The starting design is an 89-residue minibinder that lays two helices against the loop-rich face of its target, a DUF4352 domain-containing protein from a Chloroflexota bacterium. All structures and outcomes here are computed, so every statement about binding is a prediction, not a measurement.

Target: MATSQAPAATAAPSLAPEPSQGTALLPDPSADHTIGERIVLSDFFEEQQAAITVVEAIQLRQSDPASGPQFAFLVEIEGLTASIHYNVQQFSMFDDESFEYQPEFGVQQPELEFGDLPKGRKVRGWLTFVGPDSSEYLELQWAPITTDPVFVRVLLP

Starting design: MPEERSEAELQREIMRLYRALLRLKRKTRREAGKIIEKIEESEPGSPEYERYMAELERLLDPAGEKMDALMERYIAAGEELNEVRRRSR

Predicted starting complex, target first:
Amino acid sequence: MATSQAPAATAAPSLAPEPSQGTALLPDPSADHTIGERIVLSDFFEEQQAAITVVEAIQLRQSDPASGPQFAFLVEIEGLTASIHYNVQQFSMFDDESFEYQPEFGVQQPELEFGDLPKGRKVRGWLTFVGPDSSEYLELQWAPITTDPVFVRVLLP
Amino acid sequence: MPEERSEAELQREIMRLYRALLRLKRKTRREAGKIIEKIEESEPGSPEYERYMAELERLLDPAGEKMDALMERYIAAGEELNEVRRRSR
């Protein structure tokens, strides 16, 4: 029982997770990047542009068996330059056979929207994908215009 | 509103603009890399070195202007999509 409350004085407080409508995906400690890791993205000149953390990843409860499985990622983006543009269309998901999936809208709220993020500011939002029936892992890709893409791997339980 | 674009139209435009931005970035990096290779093979301060440095500038300045123009359209389309989605809730 060593969970600590985030102090309110030094950073935005960490909210307790709401009960999820699905099954948590797992960190992959062997991957270059995984859930919970703050990843800094730099441009070609090695100037830091943004940081991203995948805060949570879940497989949503499937209410219609004719629909494909849905996977949602809660991401947090932090601006590290004067302004960094973010939007959901910069994200893709890949399965363990390298098939690419595009984001779907209107599923898990609050969604990551389109915006500009000033230096020192943060935003959180959900990204949802219809994905494969089976896979050992999934990778979330963020490909901002100003940096090379980053991949964050999660394991299916 | 007869001028309001649908969510689907905006999503297609945003994806098209995003792909155009990525293509321009990749092309510019590839062409710049060839010039940078020539710079690295040149003696610093030589006439050859200065020619390739100027060539690099002639590549990067127009590419930056084209990127800025595409980026402006891309951001504006995203803002419009956000507004359309808010009104349809």

On the binder's first helix, Tyr18, Leu21 and Lys25 meet the target's loop around Ile145, and Arg29 pairs with target Asp148. On the second, Tyr74 hydrogen-bonds to target Asn87 and Gln90, Leu81 and Asn82 rest on target Phe114, and Arg85 pairs with target Glu111. Each mutant is made from the current lead, initially this design, and compared with it.

What does Asn82Glu do on the second helix?

Result: Predicted affinity is lower, and the model cannot place the mutant reliably. Asn82 donates a hydrogen bond to the backbone of target Phe114. Glutamate cannot, and it brings negative charge near target Glu113, either of which may explain the loss.

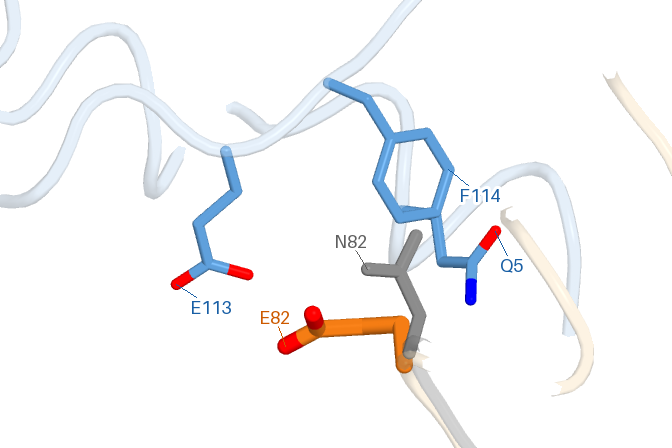
Asn82Glu near target Glu113 and Phe114, with the old side chain gray, the new one orange and target residues blue. Each close-up shows one of several predicted models, with close polar atoms joined by dashes; only those that persist from model to model count as bonds in the text.

How do Arg29Glu, Tyr74Arg and Arg85Lys fare together?

Result: The mutant is far less likely to bind, by the model, and has no dependable pose. Glu29 could repel target Asp148, Arg74 gives up the ring that lies on target His85, and Lys85 has less reach toward target Glu111. Their separate effects are unknown.

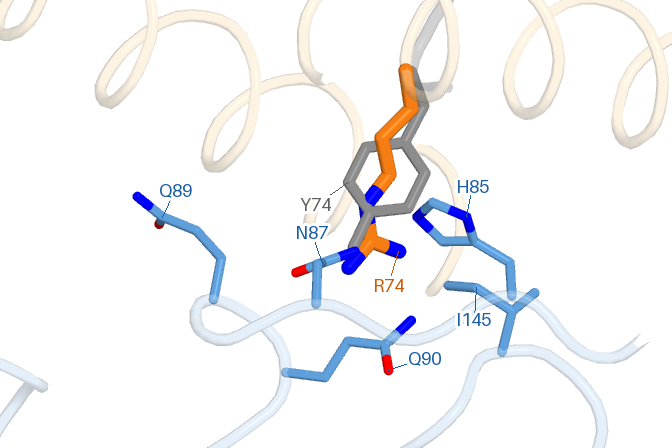
Tyr74Arg, overlaid on the lead's pose, near target His85, Asn87 and Gln90.

What about Met67Tyr, at the edge of the interface?

Result: Predicted affinity is essentially unchanged, so the lead stays. Met67 only grazes target Ile145, and tyrosine merely brushes it and target Thr146. Packing shifts elsewhere, with no evident net benefit.

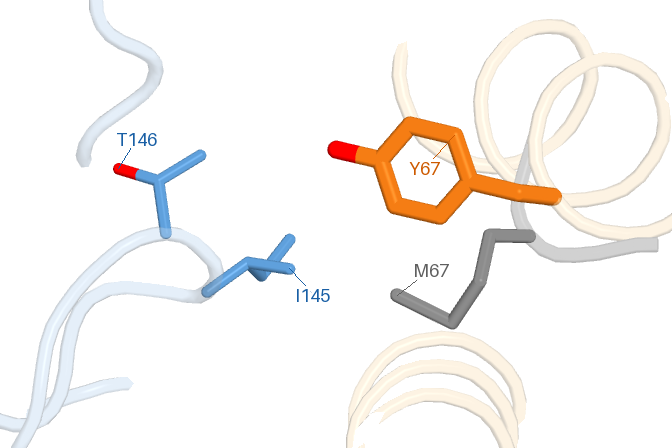
Met67Tyr beside target Ile145 and Thr146.

What follows from Ile14Val, Tyr18Phe and Arg29Lys?

Result: Predicted affinity is much lower, with no trustworthy pose. Phe18 lacks the hydroxyl that bonds to the backbone of target Ala143, Val14 offers less bulk to target Gln89 and Phe114, and Lys29 shortens the reach to target Asp148. These mild substitutions may add up.

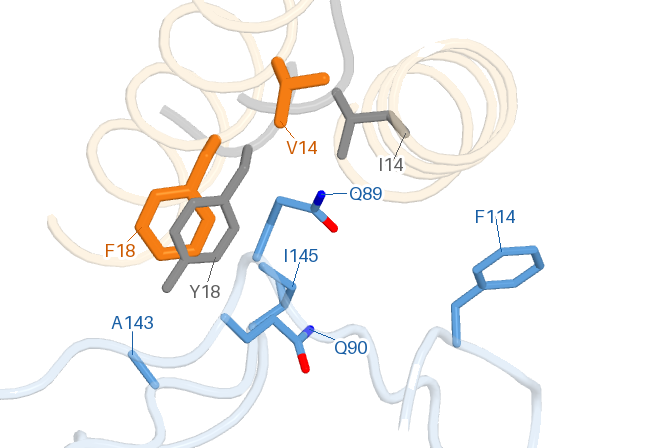
Tyr18Phe and Ile14Val among target Gln89, Gln90, Phe114, Ala143 and Ile145.

How does the combination of Gln11Glu, Tyr18Lys and Tyr74Arg compare?

Result: By the model, it is less likely to bind, and its placement is uncertain. Both tyrosines contact target Gln90, and flexible, charged chains probably substitute poorly for their rings. Glu11 also puts charge where glutamine meets target Phe105.

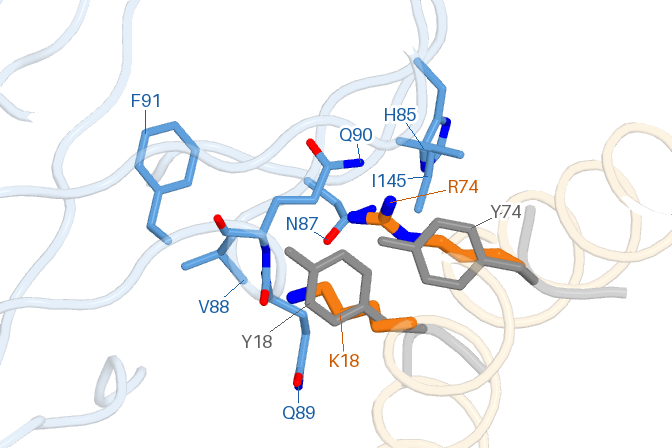
Tyr74Arg and Tyr18Lys, overlaid on the lead's pose, near target His85, Gln90 and Ile145.

What happens with Tyr74Ile and Leu81Ala?

Result: This pair has far lower predicted affinity and no settled pose. Isoleucine cannot make Tyr74's hydrogen bonds to target Asn87 and Gln90, and alanine removes most of the side chain touching target Phe114. Either could contribute.

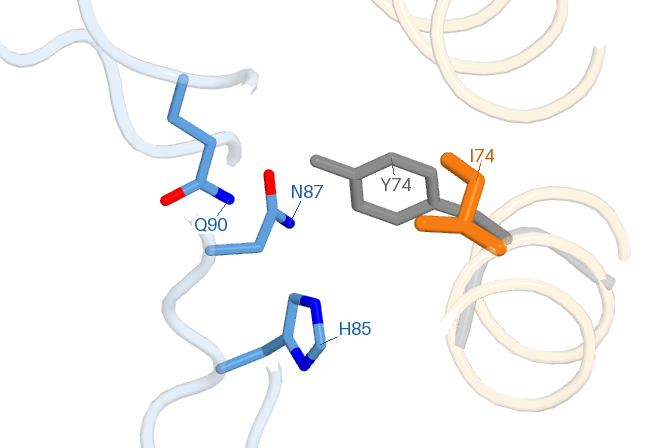
Tyr74Ile, overlaid on the lead's pose, near target His85, Asn87 and Gln90.

What is the effect of Ala69Pro, within the second helix?

Result: The mutant is more likely to bind, by the model, and becomes the current lead. Neither residue keeps contact with the target, but binder Gln11 and Met15 gain backbone hydrogen bonds with target Gln89. Proline usually disturbs a helix and may be adjusting how the binder sits.

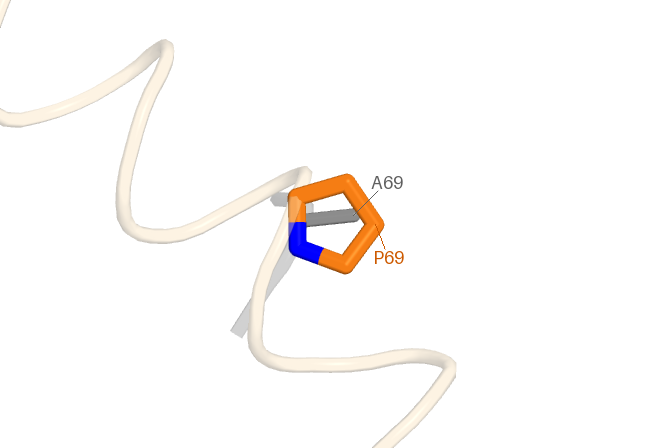
Ala69Pro, with no target residue close enough to draw.

How do Lys25Arg and Ile75Val change things?

Result: Predicted affinity is higher, and both are carried forward. Arg25 keeps lysine's hydrogen bonds to the backbone of target Ile145 and Thr147, packs along target Thr146 and Thr147, and adds a salt bridge to target Asp148. Its broad, charged tip plausibly suits this loop, though Val75, still against target His85, may also contribute.

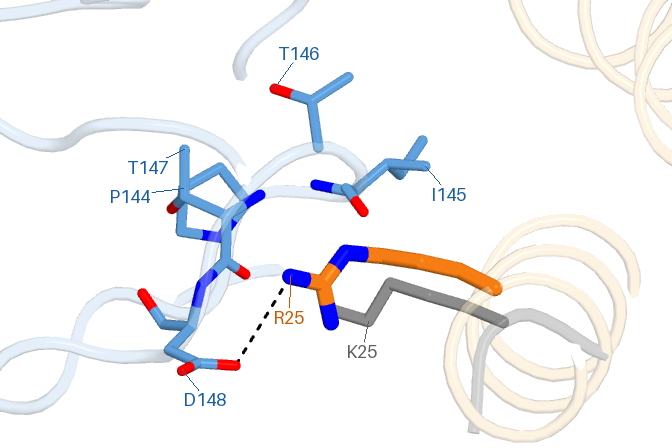
Lys25Arg along the target loop from Pro144 to Asp148.

What comes of Arg29Tyr with Glu40Asp?

Result: The mutant is about as likely to bind, by the model, and is not kept. Tyr29 retains arginine's packing on target Phe44 but loses the salt bridge to target Asp148, perhaps tolerably because Arg25 also supplies one. Position 40 has no lasting target contact either way.

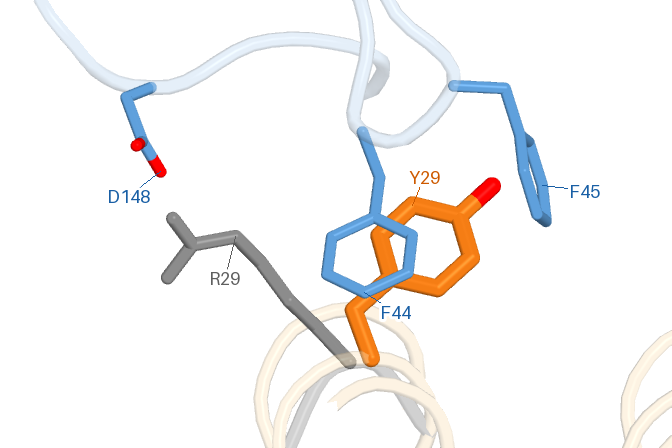
Arg29Tyr near target Phe44, Phe45 and Asp148.

Where do Arg25Lys and Arg85Gln take the design?

Result: They leave it with lower predicted affinity. Lys25 still bonds to the target backbone but no longer pairs with target Asp148, while neutral Gln85 only skims target Phe105 and Glu111. Losing both salt bridges is a likely cause.

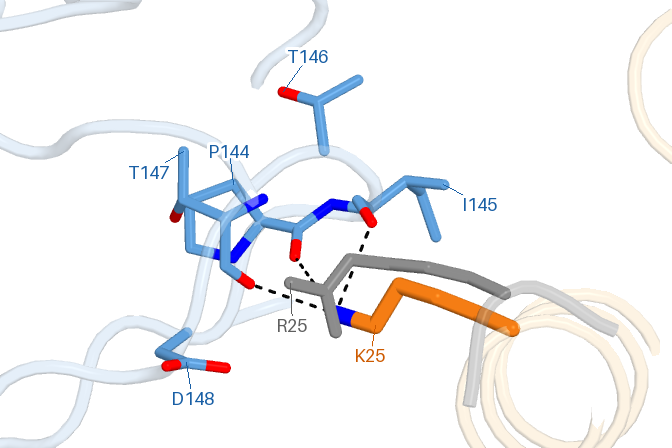
Arg25Lys beside the target loop from Pro144 to Asp148.

What do Arg25Thr, Met67His and Tyr74Phe do in combination?

Result: The mutant is less likely to bind, by the model. Short Thr25 touches target Ile145 but loses arginine's hydrogen bonds and salt bridge. Phe74 still packs, yet cannot bond to target Asn87 or Gln90, and His67 stays marginal. The missing polar contacts probably matter.

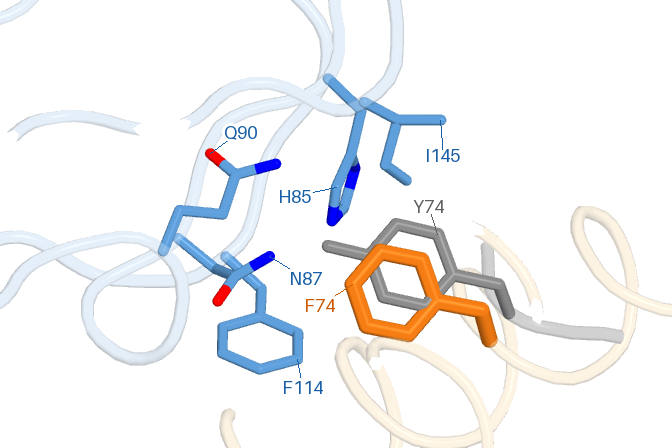
Tyr74Phe among target His85, Asn87, Gln90, Phe114 and Ile145.

And Arg25Lys, Met67Asn and Val75Ile?

Result: Predicted affinity is far lower, and no pose is reliable. Lys25 and Ile75 simply restore the previous lead, which did hold a pose, so the additional damage points to Asn67. The slight contact of Met67 with target Ile145 does not explain this; asparagine may suit the helix poorly.

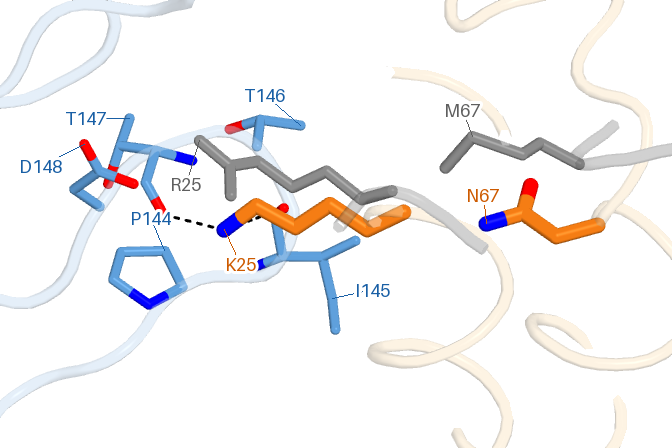
Arg25Lys and Met67Asn near the target loop from Pro144 to Asp148.

How does a mutant with Met1Gly, Gly33Glu and Leu81Asp behave?

Result: It has higher predicted affinity and takes over as the current lead. Gly33 barely reaches target Phe44, Leu81 has by now left the interface, and none of the new residues holds a target contact. Elsewhere, binder Glu79 gains packing on target Phe114 and Asn82 on target Glu113, while Tyr74 loses its bond to target Asn87. The effect may be indirect, perhaps from replacing glycine in a helix.

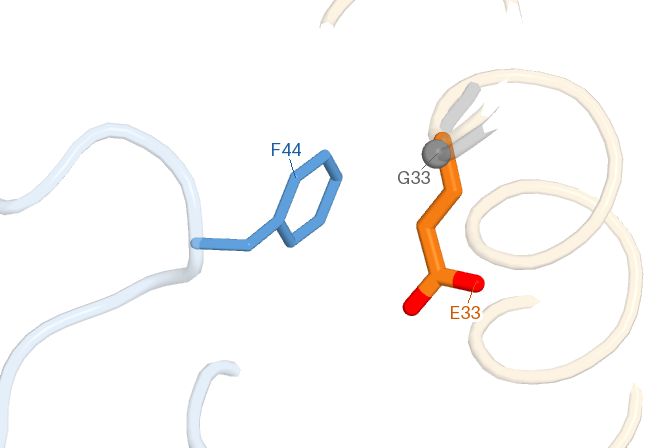
Gly33Glu near target Phe44.

What about Glu37Ala, Pro62Ala and Met71Ile?

Result: By the model, this mutant is more likely to bind, and all three are kept. Positions 37 and 62 stay clear of the target, and Ile71 only grazes target His85, whereas methionine packs on it and target Ile145. The contacts do not explain the gain, though alanine does favor helices.

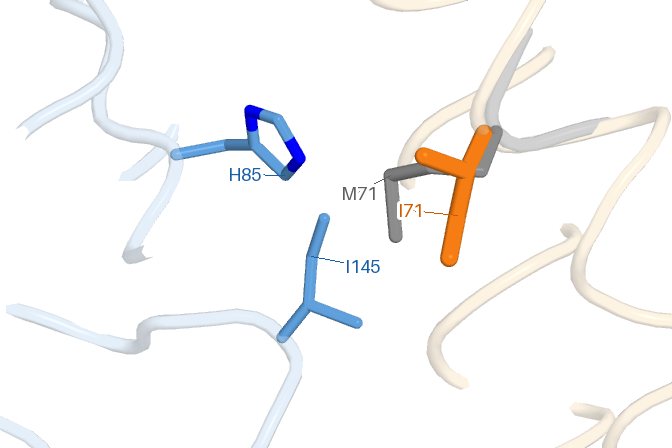
Met71Ile near target His85 and Ile145.

What happens with Tyr18Trp and Leu60Arg?

Result: Predicted affinity is much lower, with no credible pose, so the lead stands. Tryptophan is bulkier and lacks the hydroxyl that bonds to target Ala143, while Arg60 puts charge where leucine meets target Phe45. Either could be responsible.

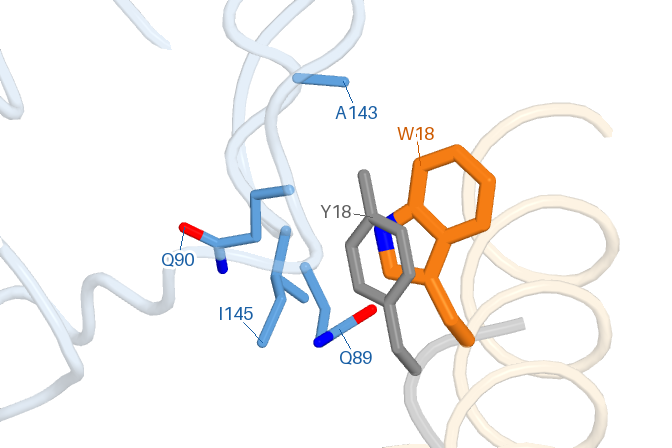
Tyr18Trp among target Gln89, Gln90, Ala143 and Ile145.

The best design overall carries Met1Gly, Lys25Arg, Gly33Glu, Glu37Ala, Pro62Ala, Ala69Pro, Met71Ile, Ile75Val and Leu81Asp. Its predicted affinity is far higher than the starting design's, and its interface is modelled confidently.

Final design: GPEERSEAELQREIMRLYRALLRLRRKTRREAEKIIAKIEESEPGSPEYERYMAELERLLDAAGEKMDPLIERYVAAGEEDNEVRRRSR

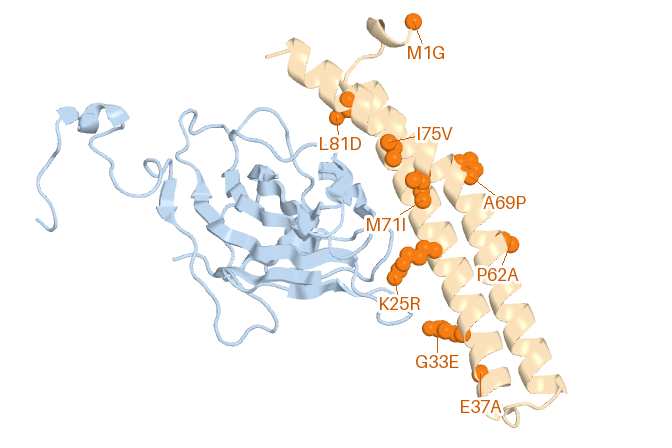
The final complex, with the target pale blue, the binder pale orange and side chains that differ from the start as orange spheres.

What, then, does this target want? The predictions favor tyrosines at binder positions 18 and 74, whose rings cover target Ile145 and whose hydroxyls reach target Ala143 and Gln90, respectively. They favor Asn82 at the backbone of target Phe114, and arginines at 25 and 85 facing target Asp148 and Glu111. Nonpolar Leu21, Leu22, Ile36 and Leu60 complete the packing on target Ile145, Phe44 and Phe45, while position 29 can accept tyrosine with Arg25 present.

The predictions argue against glutamate at 82, asparagine at 67, and replacing either tyrosine or the arginines at 25 and 85, although those four positions were only altered alongside others. Positions outside the interface also deserve attention, since Ala69Pro raises predicted affinity without holding any target contact itself.